The target is streptothricin hydrolase from Alphaproteobacteria.

Target sequence: MKTALLVIDVQMALAHEDASGTERSCPEAEENIALLLEKFRSSGDTVVHVHHHGTEPDDPFHPDAEGSAVQPVAAPAPGEPVVVKTASSGFMGTALNDILQKAGIERVITCGATANHCVESTTRSAADLGYNPVYAADAVWTYGITGPDGTHHSANQIHSVSMATLEGELATVKKTQDILGM

Starting binder sequence: QSSRKYSKKFLEFLKDGNIAYMAQLLDEAGIDSEEIVEEAEEILEELIEGGDSEELEEEFLELMESVPEKLRRKFISNFRYILEPAEIYRANQ

Backbone model:
Amino acid sequence: MKTALLVIDVQMALAHEDASGTERSCPEAEENIALLLEKFRSSGDTVVHVHHHGTEPDDPFHPDAEGSAVQPVAAPAPGEPVVVKTASSGFMGTALNDILQKAGIERVITCGATANHCVESTTRSAADLGYNPVYAADAVWTYGITGPDGTHHSANQIHSVSMATLEGELATVKKTQDILGM
Amino acid sequence: QSSRKYSKKFLEFLKDGNIAYMAQLLDEAGIDSEEIVEEAEEILEELIEGGDSEELEEEFLELMESVPEKLRRKFISNFRYILEPAEIYRANQ
């Protein structure tokens, strides 16, 4: 099955968020993303990078901000396409579907940030478009959220719920080591 | 974050990614990247091998004086991202 790695929003805005001490899930995610990149590059398989650009001038993801820079761990290599999005899904308003179709891709591995937002949205879009999405359980991360009733939801709870809503019907949830063994 | 462990292989991966990113953005800006990238790589190699982080950051900031301000801030931010992993790695040896 022809497979692409989608590396989503691994940008310095989130590294800056981490440095500020914000509660986060999956501290091993970036190292696992590096392992996935190494595998896909060594086998000559397709890698596509999805970068988020914020539209408000004070958005840390704004293209002029330091935060828009890709994290060194996920720097694109020559020949690896980059798509730029302003929405949650990497497919919305981008060439991502065209790139994957031209490469004959049938399965996508989604990794990056955040587990319950851009990674989940992109995974759900891939399923709706007819791809076989694999959500890389330990190569994604997210942050804690306080809900509208004031209830705090930990980063680990949000991460776990995201995987639960995806598994089976929409995507296959796998750990990096199982993906490396495919 | 300070509880994380880093391997030398991972630090090398971060170095290579940093260098590739710099080369890409300099080339897109029409700036000859070869000399800047070679010097940056030497600084990052020494950082990984246990060189003085403060001294190496000063060398990197000096190198960045030859880079346009818009790119300079991004490159400095990415360089500083590697400092903490390198310090944690060395502390755990």

All structures and binding outcomes here are predictions, with no laboratory measurements behind them.

Problem: What happens when the binder takes two substitutions, F to N at position 10 and K to W at position 74?

Solution: Predicted affinity falls sharply. In the starting design, F10 on helix 1 rests against target E31, A34 and V73, while K74 on helix 4 hydrogen bonds to target S68 and the P63 backbone and touches A69. The variant has no reliable binding geometry, so neither substitution can be singled out. The starting design remains the baseline, the best so far.

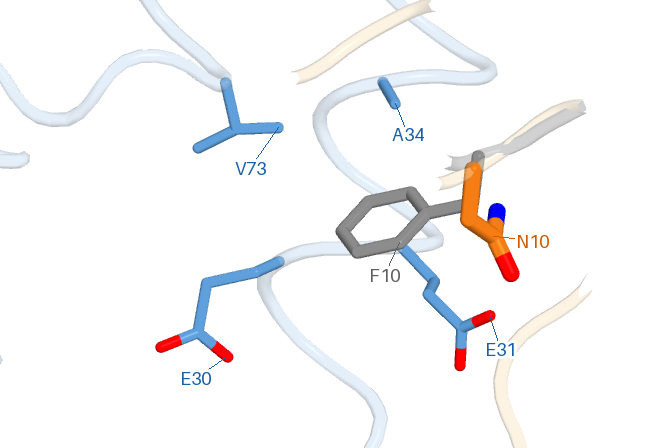
F to N at position 10, overlaid on the earlier pose near target E31, A34 and V73, with the old side chain gray, the new one orange and target residues blue. Each close-up shows one of several predicted models, with close polar atoms joined by dashes; the text counts only contacts that most of the models share.

Problem: What about K to P at position 74 alone?

Solution: This ranks far worse, again without a dependable placement on the target. Proline cannot supply lysine's hydrogen bonds to target P63 and S68, and it tends to disrupt helices. Either could account for the result, and the baseline keeps K74.

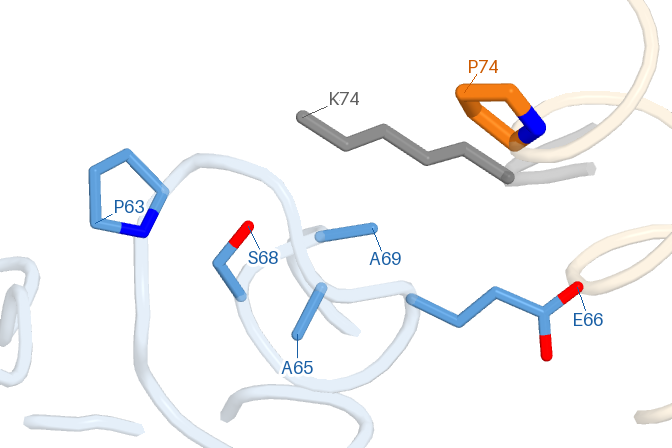
K to P at position 74, with target P63, S68 and A69.

Problem: How does the binder respond to R to H at position 4 with L to Q at position 14?

Solution: The pair is predicted to weaken binding. In a binder loop, R4 hydrogen bonds to the target's P27 backbone, whereas H4 simply lies against P27 and E28. On helix 1, L14 covers target P72 and V73, which polar Q14 only grazes. Binder F10 and F13 also lose some packing. The missing bond and the reduced nonpolar cover may both matter, and neither substitution is kept.

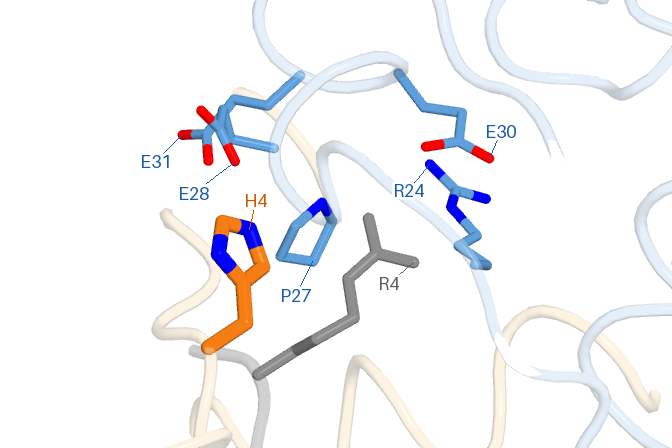
R to H at position 4, with target P27 and E28.

Problem: What follows from Q to N at position 1 and F to I at position 13?

Solution: Predicted affinity rises substantially. At the binder's tip, Q1 brushes target R24, and N1 has no lasting contact. On helix 1, F13 lies against target A34, L37 and V73, but the smaller I13 retains only V73. Binder F10 also loses target A34. These thinner contacts do not explain the gain, and neither substitution can claim it alone. Both enter the baseline.

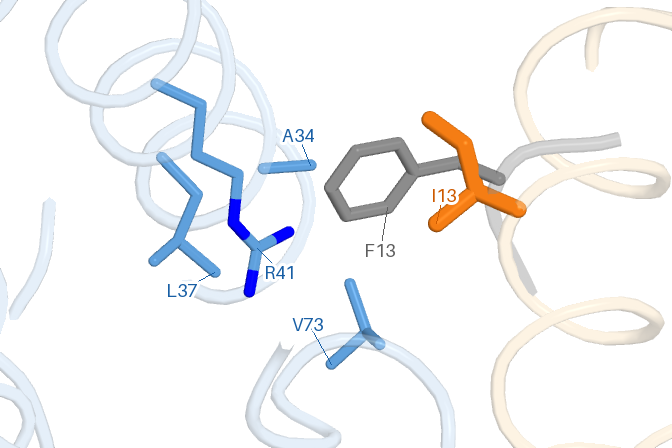
F to I at position 13, with target A34, L37 and V73.

Problem: What is the effect of Y to W at position 81?

Solution: It is predicted to be strongly deleterious. Y81, on binder helix 4, sits against target M12, A15 and P72. W81 keeps M12 and A15 but loses P72, and binder R4 loses a salt bridge to target E31. The larger ring probably fits this nonpolar surface poorly and may shift the binder. Y81 stays.

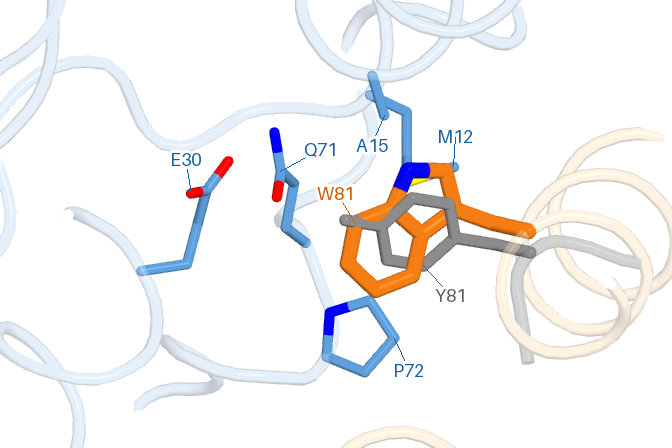
Y to W at position 81, with target M12, A15 and P72.

Problem: How does K to R at position 74 fare alongside Y to Q at position 81?

Solution: The variant ranks far worse, and its position on the target is uncertain. Arginine preserves the charge of K74 but changes the shape of the group that bonds to target P63 and S68. Glutamine offers no ring to cover target M12, A15 and P72. Their effects cannot be separated, and the baseline stands.

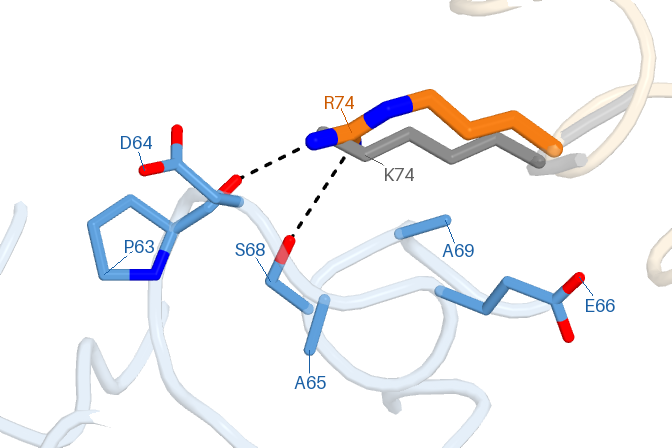
K to R at position 74, with target P63, S68 and A69.

Problem: What do S to D at position 77 and N to Q at position 78 do together?

Solution: They are predicted to improve binding. On helix 4, D77 keeps the hydrogen bond that S77 makes to target H16 and adds packing against that histidine, although it brings a negative charge near target E66, which both versions touch. Q78 preserves N78's contact with target M12 and its bond to the V70 backbone, and also reaches P72, while binder N18 slips off that proline. The added packing may outweigh the charge repulsion, though the credit belongs to the pair. Both are carried forward.

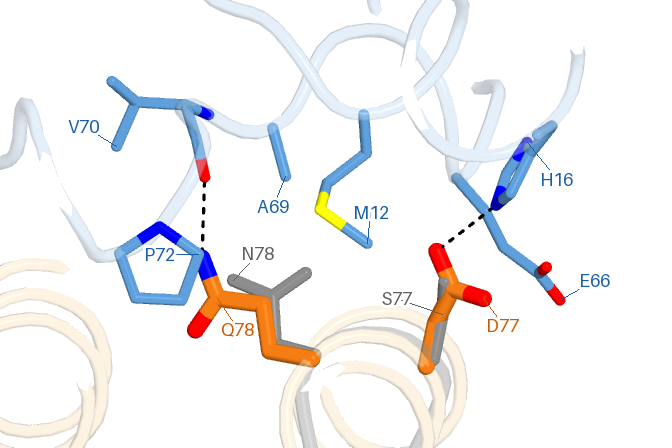
S to D at position 77 and N to Q at position 78, with target M12, H16, E66, V70 and P72.

Problem: Where does K to Q at position 74 lead?

Solution: Predicted affinity falls steeply. Q74 still touches target A69, but the hydrogen bonds to S68 and the P63 backbone disappear. Packing also shifts elsewhere, with binder Y21 leaving target A69 and binder D77 leaving target E66. Polarity alone appears insufficient here: lysine's reach and charged tip probably suit these oxygen atoms. K74 remains in the baseline.

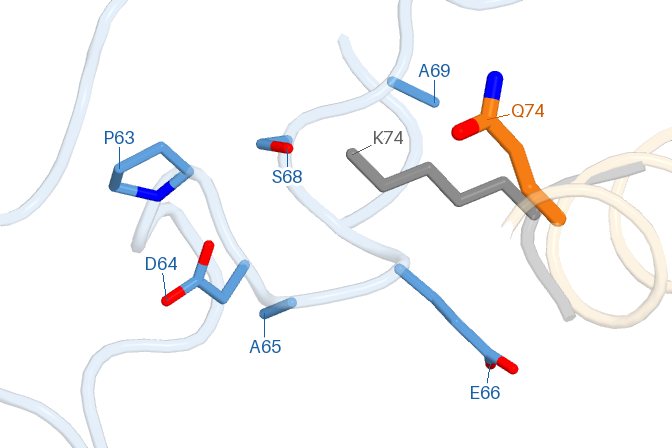
K to Q at position 74, with target P63, S68 and A69.

Problem: What comes of Q to L at position 78 with Y to A at position 81?

Solution: This step is predicted to impair binding severely, and no trustworthy arrangement of the complex emerges. Leucine cannot reproduce Q78's hydrogen bond to the target's V70 backbone. Alanine removes the ring that covers target M12, A15 and P72, along with a hydrogen bond that Y81 makes to Q71 in this baseline. Either loss could be responsible, and both substitutions are dropped.

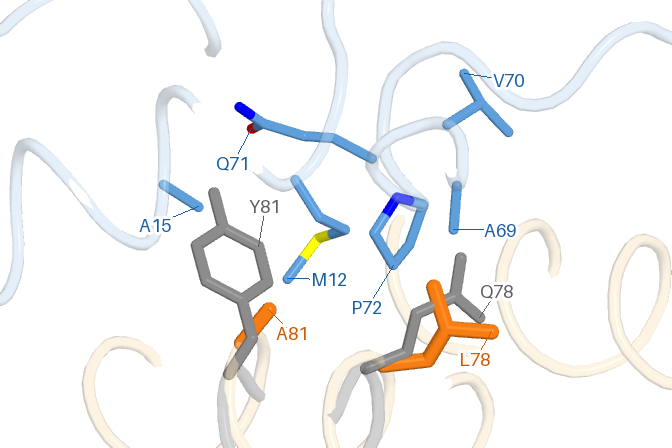
Q to L at position 78 and Y to A at position 81, with target M12, V70, Q71 and P72.

Problem: And D to F at position 77 with Y to L at position 81?

Solution: The design ranks far worse, with no clear binding mode. Phenylalanine puts a bulky nonpolar ring where D77 bonds to target H16, next to charged E66. Leucine is hydrophobic but lacks the flat face and hydroxyl of Y81. Both are plausible liabilities, neither is isolated, and the baseline is unchanged.

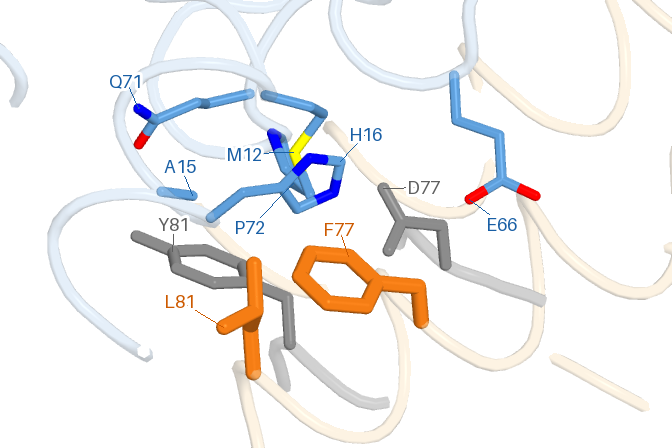
D to F at position 77 and Y to L at position 81, with target M12, H16, E66 and Q71.

Problem: What does N to L at position 18 do?

Solution: This substitution is predicted to be beneficial. N18, on binder helix 1, now only skims target P72, whereas L18 settles against it. Proline's ring is nonpolar, so leucine is likely a better partner than a polar amide. L18 joins the baseline.

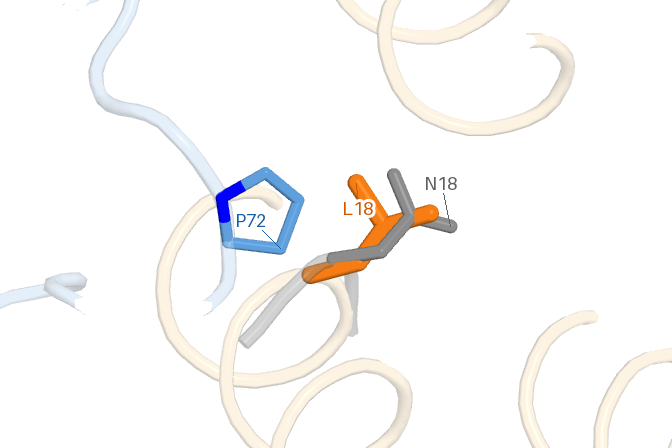
N to L at position 18, with target P72.

Problem: How does the binder fare with Q to N at position 24?

Solution: The change is predicted to be neutral. Q24, on helix 1, has no persistent contact with the target, and N24 only brushes target P76. The position seems too peripheral for a shorter amide to matter, and the baseline retains Q24.

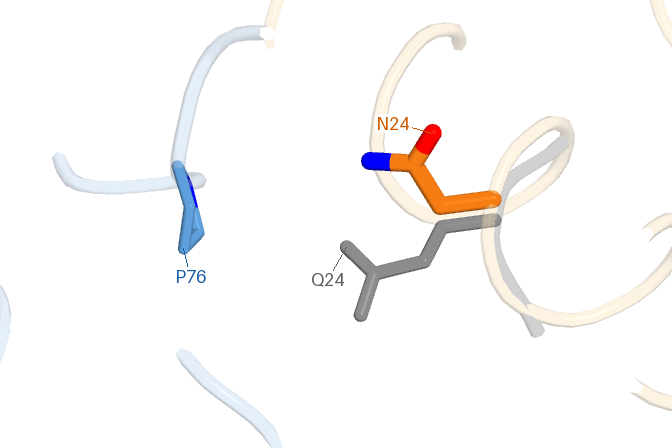
Q to N at position 24, with target P76.

Problem: What is the result of A to Q at position 20?

Solution: Predicted affinity stays about the same. A20, on helix 1, makes no regular contact, while the longer Q20 reaches target P78. A new contact at the rim evidently need not bring a gain, so A20 stays.

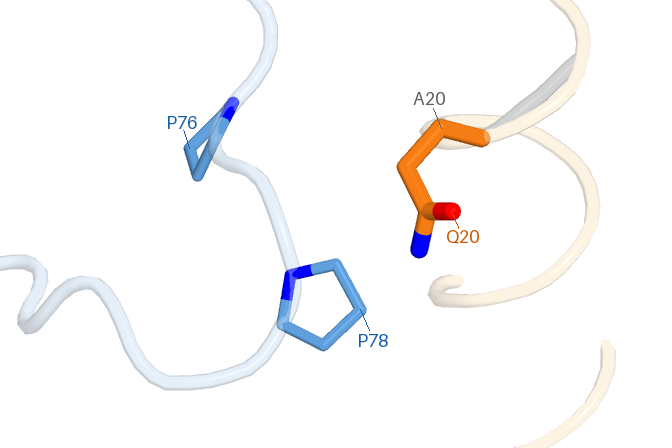
A to Q at position 20, with target P76 and P78.

Problem: What if F to M at position 10 accompanies A to Q at position 20?

Solution: The pair ranks about level with the baseline. Q20 again meets target P78. M10 keeps phenylalanine's contact with target E31 but gives up A34 and V73. Since Q20 alone makes little difference, methionine appears to be tolerated, suggesting that an aromatic ring is not essential here. Neither substitution is adopted.

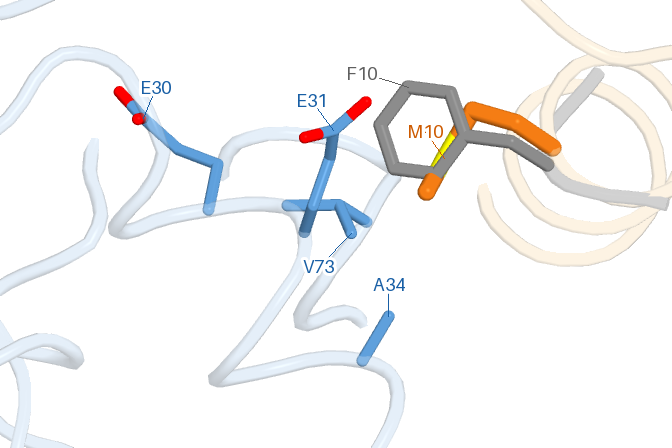
F to M at position 10, with target E31, A34 and V73.

Problem: What happens with G to A at position 17 and Y to L at position 21?

Solution: Together they are predicted to weaken binding greatly. On helix 1, A17 presses against target P72, which G17 only skirts, and L21 loses Y21's hold on target A69 and V70. Although binder S7 and F10 gain contacts, L18 leaves target P72, R4 loses its salt bridge to target E31, and K74 loses its bond to target P63. Crowding at position 17, the missing ring at 21, or both may displace the binder. The baseline holds.

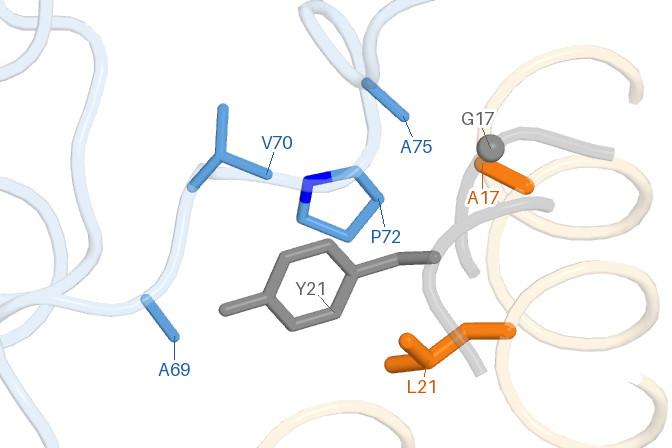
G to A at position 17 and Y to L at position 21, with target A69, V70, P72 and A75.

Problem: How do K to L at position 74 and Q to E at position 78 compare with the baseline?

Solution: Predicted affinity falls. L74 lies against target E66 in place of lysine's contacts with P63, S68 and A69. E78 still touches target M12 and P72 but loses the bond to the V70 backbone, plausibly because a carboxylate cannot donate a hydrogen bond. Binder L18 also leaves target P72. The lost bonds are a likely cause, though the blame cannot be divided, and neither substitution is kept.

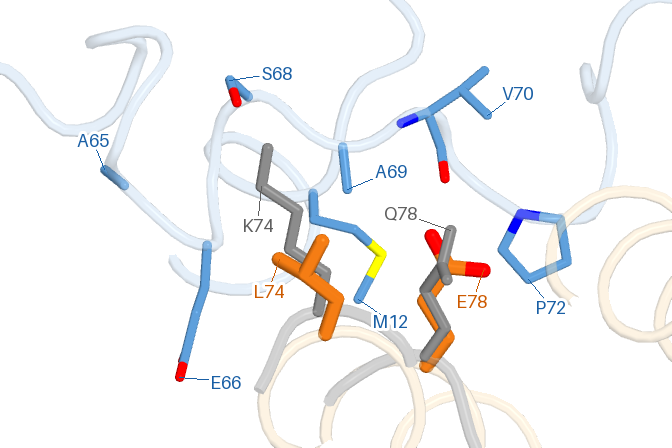
K to L at position 74 and Q to E at position 78, with target M12, E66, S68 and V70.

The best design overall carries N1, I13, L18, D77 and Q78. It ranks far better than the start, and its interface is predicted with confidence.

Final binder sequence: NSSRKYSKKFLEILKDGLIAYMAQLLDEAGIDSEEIVEEAEEILEELIEGGDSEELEEEFLELMESVPEKLRRKFIDQFRYILEPAEIYRANQ

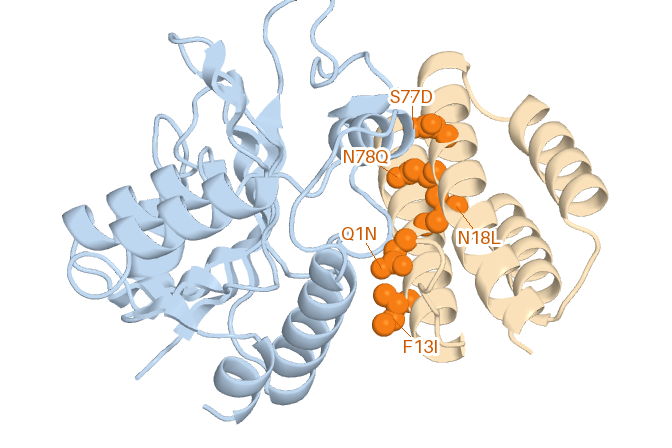
The final complex, with the target pale blue, the binder pale orange and side chains that differ from the start as orange spheres.

Against this target, the predictions favor nonpolar cover over the loop from A69 to V73, flanked by well-placed polar groups. Binder L14, L18, Q78, Y81 and I82 gather around target P72, Y21 covers target A69 and V70, and F10 and I13 meet target A34 and V73. Binder R4, K9 and R73 pair with target E31, E38 and E66, respectively.

On helix 4, the favored residues are lysine at 74 for target P63 and S68, a small hydrogen-bonding residue at 77 for H16, an amide at 78 for the V70 backbone, and tyrosine at 81 for M12, A15, Q71 and P72. Positions 20 and 24 tolerate the changes tried, and position 10 accepts methionine.

The predictions argue most clearly against replacing K74 or Y81, since every variant that does so ranks worse. Paired substitutions also suggest caution about making position 14 polar, enlarging G17 or removing the ring at position 21.